Interviewer: The starting design is a nanobody against a bacterial single-stranded DNA-binding protein.

Target: MNNVITNANGVKVKVRVYDIGDGEVDRYTIICVSDKGKDSSGLVYYPVFACSENPFHPQGIGIYVGDYYPYRRHSYDFGKRVKDLASLPEEVIKYIKIITT

Nanobody: QVQLQESGGGLVQPGGSLRLSCAASGRTFNILAMSWFRQAPGKEREFVATAYWLGDITFYADSVQGRFTVSRDNAKNTVYLQMNSLKPEDTAVYYCAIFGKYNRSREPDYWGQGTQVTVSS

How does it sit?

Designer: Numbering each chain sequentially, its CDR2 and framework F47 meet the target's F56 to P58 loop, while CDR3 reaches target D26, F49, I61 and Y64. All structures and binding effects here are computed, not measured.

Interviewer: What happens with nanobody edits Y52F and N103R?

Designer: Y52 in CDR2 touches target F56 and hydrogen-bonds to its backbone; N103 in CDR3 pairs backbones with target Y64. The modelled interface improves, making this the current lead. F52 trades its hydrogen bond for contact with target I61, while R103 keeps the pairing and adds a bond to target G62's backbone. Either edit could be responsible.

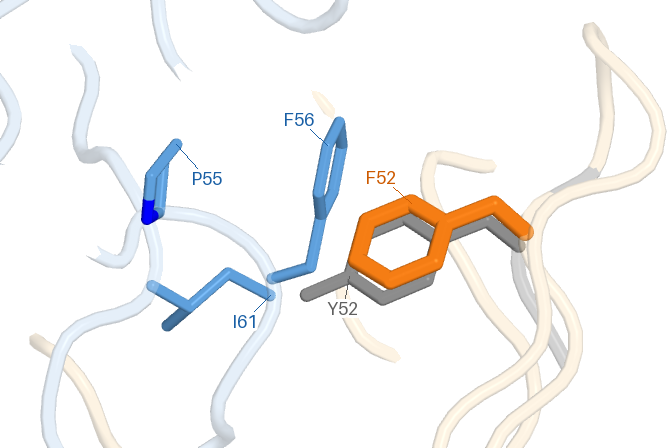
Y52F beside target P55, F56 and I61, with the old side chain gray, the new orange and target residues blue. Dashes in these pictures mark polar contacts in a single prediction; the text goes by what most predictions agree on, which may be fewer bonds.

Interviewer: And L32F, F99R and R104V?

Designer: L32 in CDR1 and F99 in CDR3 touch target I61; R104 lies against target Y64. The set is predicted to destabilize the complex greatly, leaving no reliable pose. Putting a charge beside nonpolar I61 may contribute.

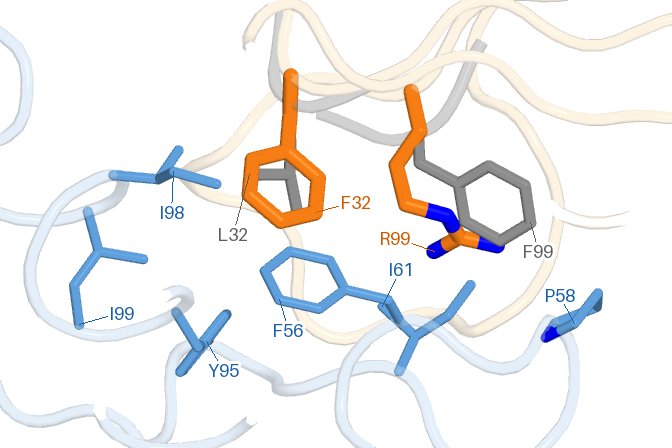
L32F and F99R near target P58, I61 and Y95.

Interviewer: What about L32I with F52N?

Designer: Both old residues touch target I61, and F52 also meets target F56. The modelled interface is essentially unchanged, so the current lead stays. I32 adds the target helix residues Y95 and I98, while N52 keeps only F56. Gains and losses may cancel.

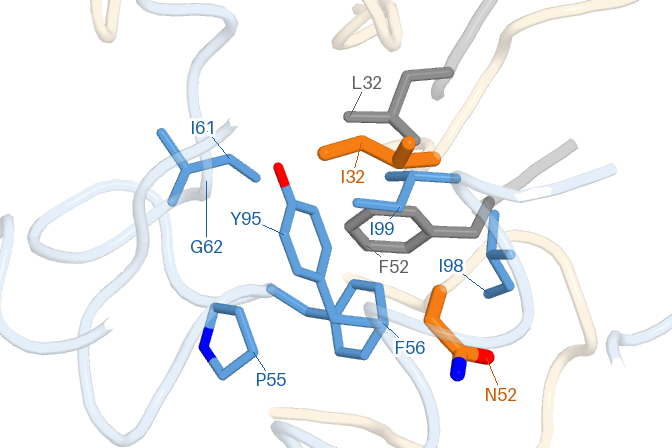
L32I and F52N near target F56, I61, Y95 and I98.

Interviewer: How do Y102G and R106V fare?

Designer: In CDR3, Y102 rests on target F49 and Y64. R106 forms a salt bridge with target D26 and hydrogen-bonds to the backbones of target V25 and I61. The pair is computed to be highly unfavorable, with no dependable placement. Glycine has no ring and valine no charge, so both losses plausibly matter.

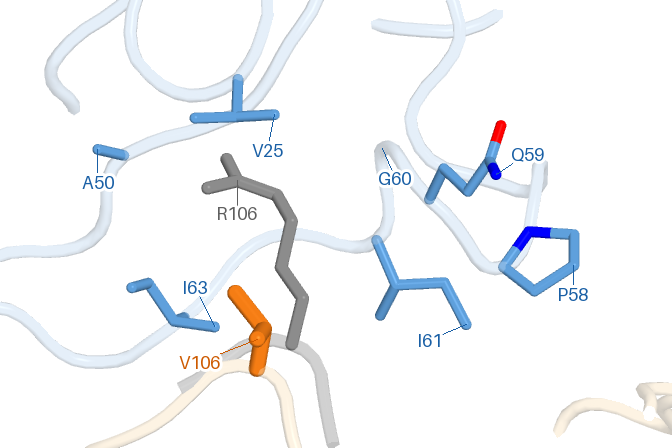
R106V near target V25, I61 and I63.

Interviewer: K101T and R103F?

Designer: K101 in CDR3 lies against target F49 and I99, bonding to the backbone at target I99 and T101. R103 bonds to target G62 and Y64. The modelled interface deteriorates sharply, and the pose is uncertain. Threonine probably lacks lysine's reach, and a phenyl ring cannot replace arginine's hydrogen-bond donors.

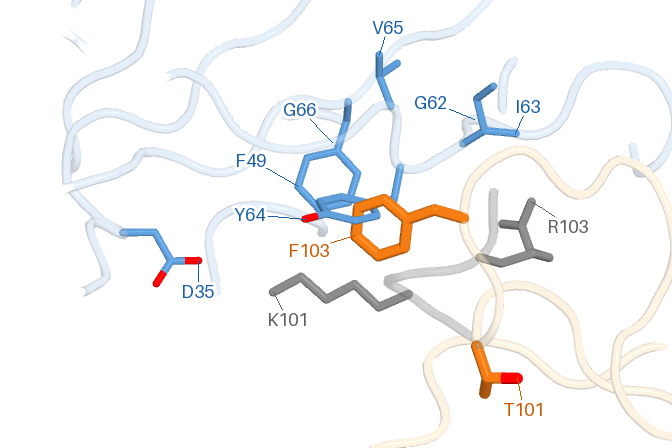
R103F and K101T overlaid on the earlier pose, near target F49, G62 and Y64.

Interviewer: What of L32I, F59H and R103N?

Designer: L32 touches target I61, F59 in CDR2 covers target H57 and P58, and R103 bonds to target G62 and Y64. The combination is computed to be strongly unfavorable. I32 shifts to target I98, H59 meets target F56 and H57, and N103 keeps only its backbone pairing. A looser hold on the target's P58 to G62 stretch may be the cost.

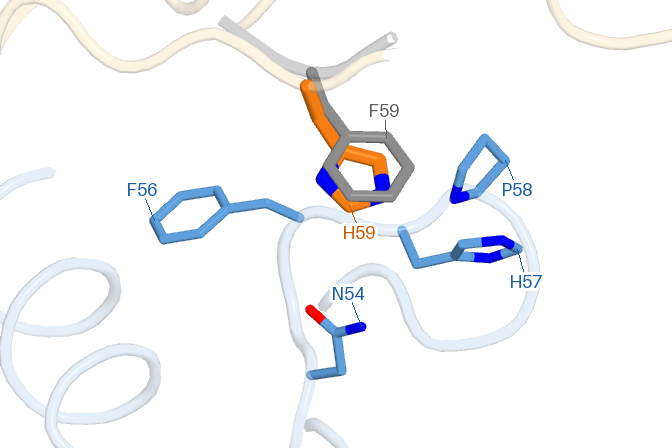
F59H near target N54, F56, H57 and P58.

Interviewer: And T50V, K101L and Y102F?

Designer: T50 in CDR2 has no steady contact, K101 bonds to target I99 and T101, and Y102 touches target F49 and Y64. These edits are predicted to destabilize the complex severely. V50 grazes target F56, and L101 and F102 preserve the packing, but lysine's hydrogen bonds vanish. That suggests nonpolar contact alone is insufficient here, though no edit is isolated.

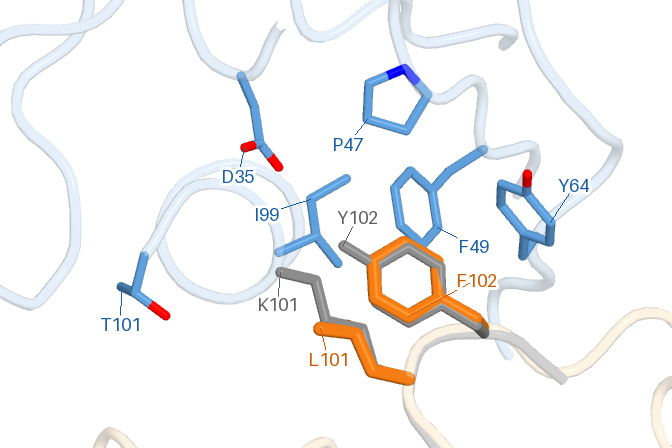
K101L and Y102F near target F49, Y64, I99 and T101.

Interviewer: What do L54P, S105L and R106L do?

Designer: L54 in CDR2 touches target T101, S105 in CDR3 grazes target I63, and R106 pairs with target D26. The modelled interface deteriorates greatly, without a trustworthy pose. Leucine cannot form the salt bridge, and proline might distort CDR2.

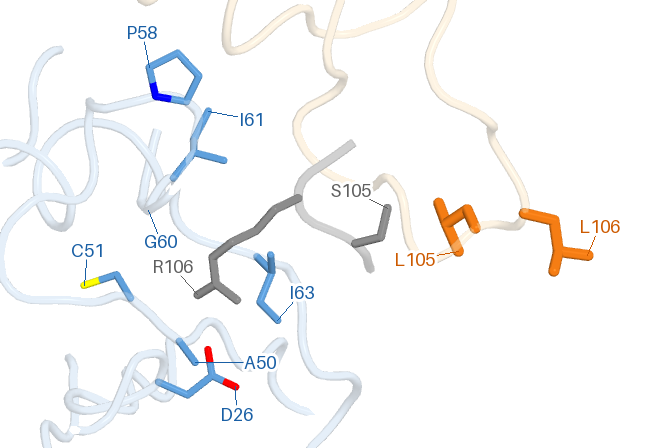
R106L and S105L overlaid on the earlier pose, near target D26, I61 and I63.

Interviewer: How about K101F, Y102V and R106W?

Designer: K101 and Y102 share target F49, while R106 reaches target V25, D26 and I61. The trial is computed to be very unfavorable, and placement is unresolved. Aromatic bulk seems a poor substitute for charged groups that bond to the target's backbone.

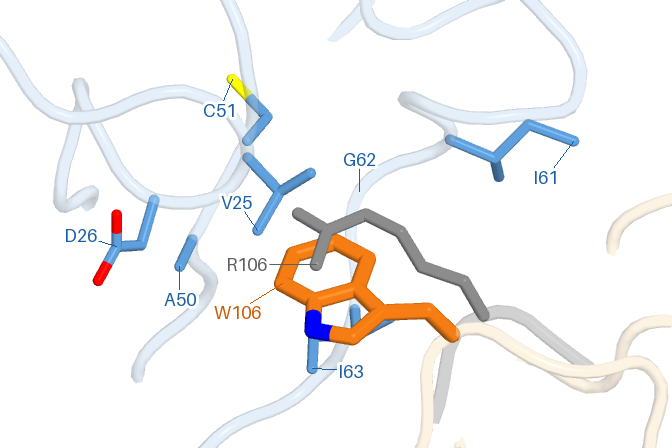
R106W near target V25, D26 and I61.

Interviewer: F59L with R103Y?

Designer: F59 sits against target H57 and P58; R103 bonds to target G62 and Y64. The pair is predicted to destabilize the complex heavily. With no reliable pose, contacts cannot explain it, though the G62 bond may be lost.

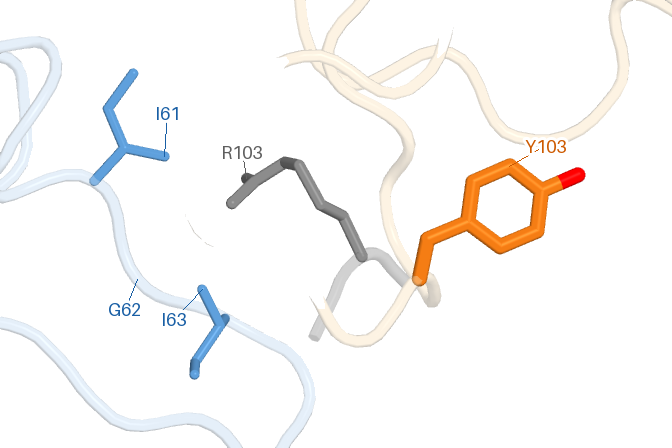
R103Y near target I61, G62 and I63.

Interviewer: And L32I, F52N and F59H together?

Designer: L32 touches target I61, F52 target F56 and I61, and F59 target H57 and P58. The set is predicted to stabilize the complex and becomes the current lead. I32 spans target I61, Y95 and I98, and N52 keeps F56. H59 meets target N54 and H57 and hydrogen-bonds to target E91.

Only F59H separates this from the neutral L32I and F52N trial, so histidine earns credit here, probably through a bond that phenylalanine cannot make. Context matters: alongside binder F52 and N103, H59 misses E91 and the modelled interface is far worse.

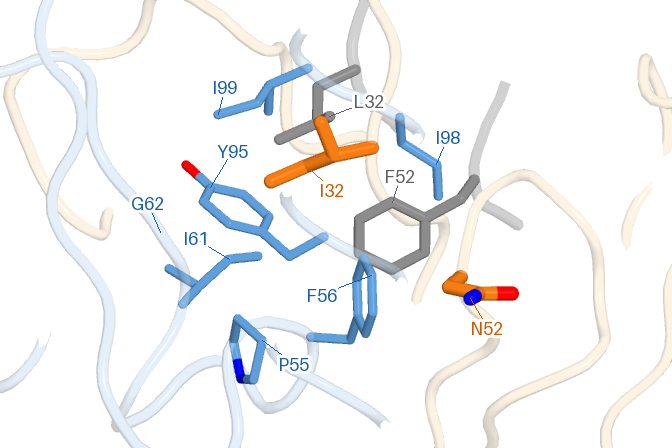
L32I and F52N beside target F56, I61, Y95 and I98.

Interviewer: From there, what about I32K and R106G?

Designer: I32 nestles among target I61, Y95 and I98; R106 still pairs with target D26. The modelled interface deteriorates steeply, with no settled pose. Adding charge at a nonpolar patch and removing a salt bridge could both hurt.

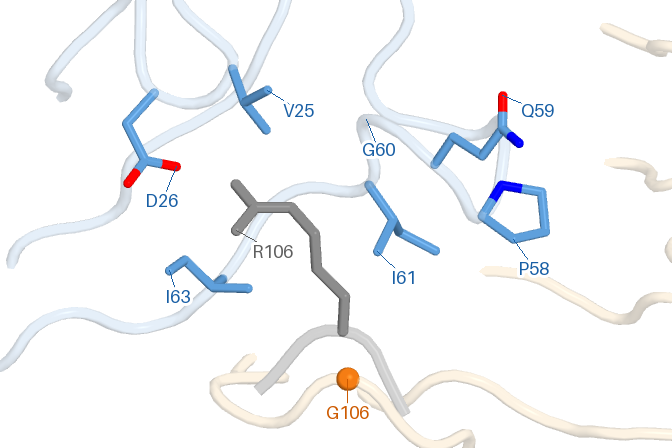
R106G overlaid on the earlier pose, near target V25, D26 and I61.

Interviewer: W53R, K101R and S105L?

Designer: W53 in CDR2 brushes target I98, S105 brushes target I63, and K101 contacts target F49 and I99. The set is computed to be strongly unfavorable, leaving the pose uncertain. Arginine preserves lysine's charge, so either its shape fits poorly or the other edits are costly.

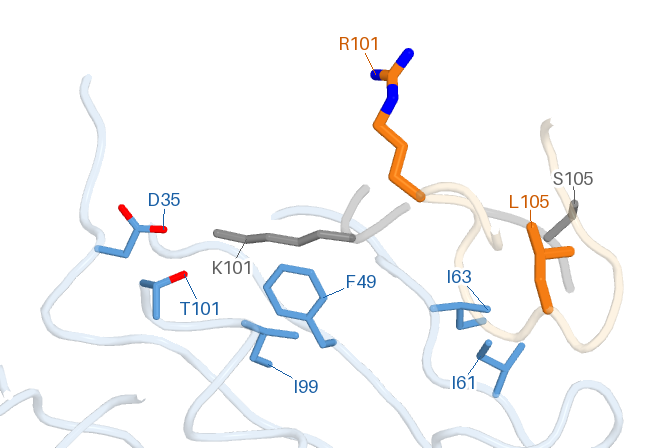
K101R and S105L overlaid on the earlier pose, near target F49, I63 and I99.

Interviewer: What happens with H59F, F99K and S105L?

Designer: H59 bonds to target E91, F99 covers target P58 and I61, and S105 skims target I63. The edits are predicted to destabilize the complex greatly, and no dependable pose emerges. Likely costs include losing the E91 bond and bringing lysine's charge against nonpolar residues.

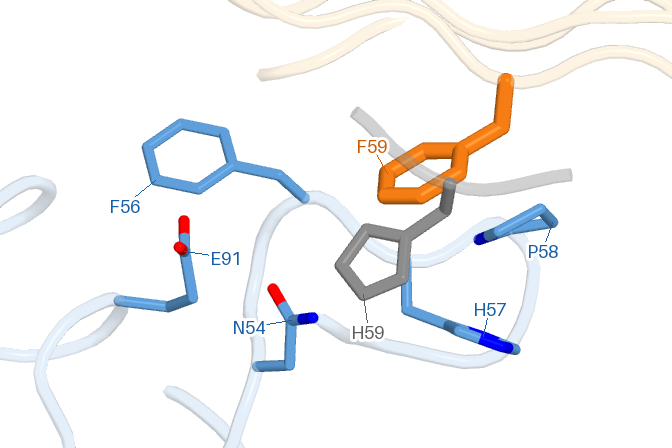
H59F near target N54, H57 and E91.

Interviewer: And A33Y, N52I and R106F?

Designer: A33 in CDR1 lightly contacts target F56 and I61, N52 touches target F56, and R106 pairs with target D26. The modelled interface deteriorates severely, with placement unclear. Tyrosine may crowd the target loop, while phenylalanine cannot supply arginine's polar bonds.

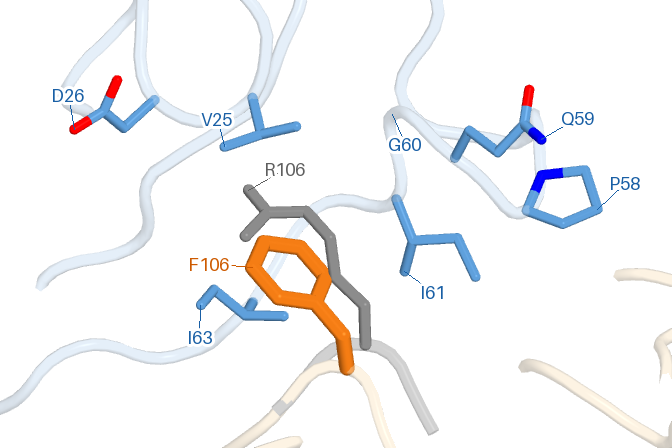
R106F near target V25, D26 and I61.

Interviewer: How do I32V, H59N and K101M fare?

Designer: I32 touches target I61, Y95 and I98, H59 bonds to target E91, and K101 to target I99's backbone. The trial is computed to be highly unfavorable and yields no reliable pose. Valine and asparagine may fall short of their partners, and methionine lacks lysine's amino group.

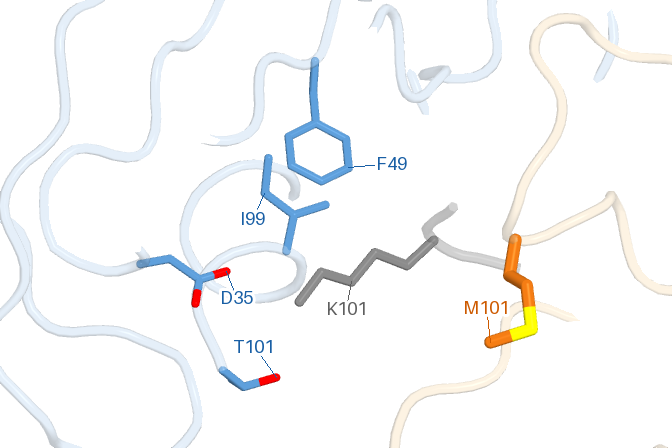
K101M overlaid on the earlier pose, near target F49, I99 and T101.

Interviewer: L54V and R106D?

Designer: L54 now rests on target I98, and R106 pairs with target D26. The edits are predicted to destabilize the complex sharply, leaving placement unresolved. Repulsion between the two aspartates is a plausible contributor.

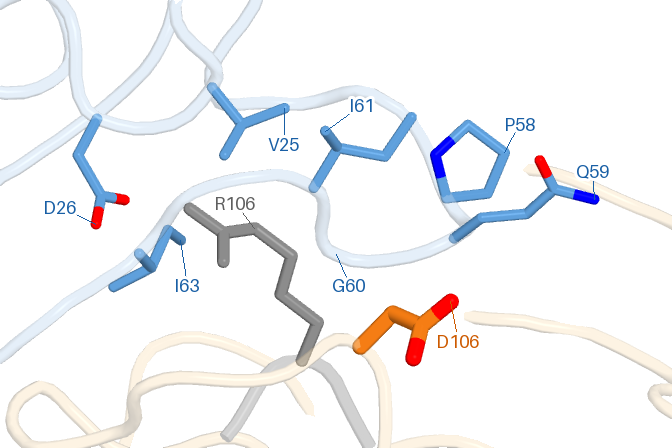
R106D near target V25, D26 and I61.

Interviewer: What about I32V, T50I and L54P?

Designer: I32 and L54 share target I98, while T50 skims target F56, H57 and P58. The modelled interface deteriorates greatly, with no trustworthy pose. The cause is unclear, but reduced packing on the target helix or a distorted CDR2 could contribute.

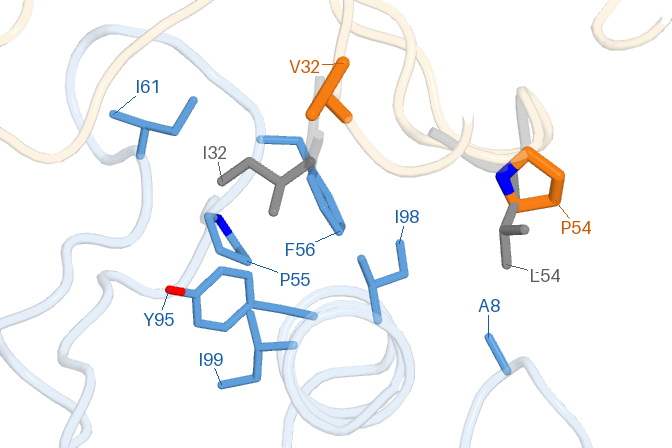
I32V and L54P overlaid on the earlier pose, near target I61, Y95 and I98.

Interviewer: Which design is best overall?

Designer: The one carrying L32I, Y52N, F59H and N103R, computed to be far more favorable than the start.

Its sequence: QVQLQESGGGLVQPGGSLRLSCAASGRTFNIIAMSWFRQAPGKEREFVATANWLGDITHYADSVQGRFTVSRDNAKNTVYLQMNSLKPEDTAVYYCAIFGKYRRSREPDYWGQGTQVTVSS

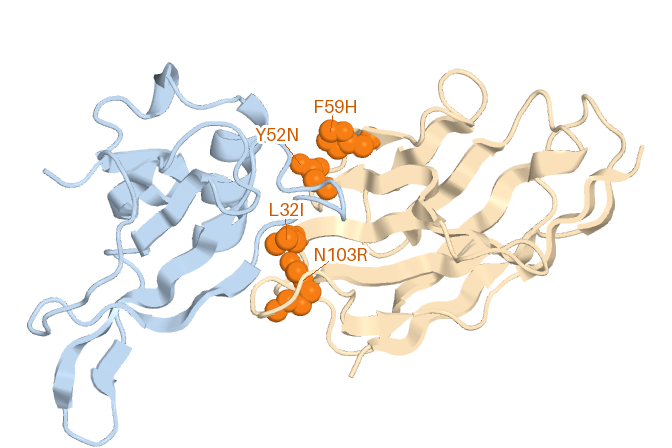
The final complex, with the target pale blue, the binder pale orange and side chains that differ from the start as orange spheres.

Interviewer: What does this target want from a binder?

Designer: The predictions favor nonpolar packing combined with well-placed polar bonds. Binder F37, F47 and F99 cover target P58, I32 links target I61 to the helix at Y95 and I98, and Y102 lays a ring against target F49 and Y64. Position 52 can meet target F56 with either a ring or asparagine.

For polar contacts, they favor binder H59 facing target E91, K101 reaching target I99's backbone, R103 bonding to target G62 and Y64, and R106 pairing with target D26. Binder D56 also forms a salt bridge with target K94.

They disfavor charge at binder positions 32 and 99, proline at 54, and every tested replacement of K101 or R106. Those edits always come with others, so each warning is an inference from a recurring pattern.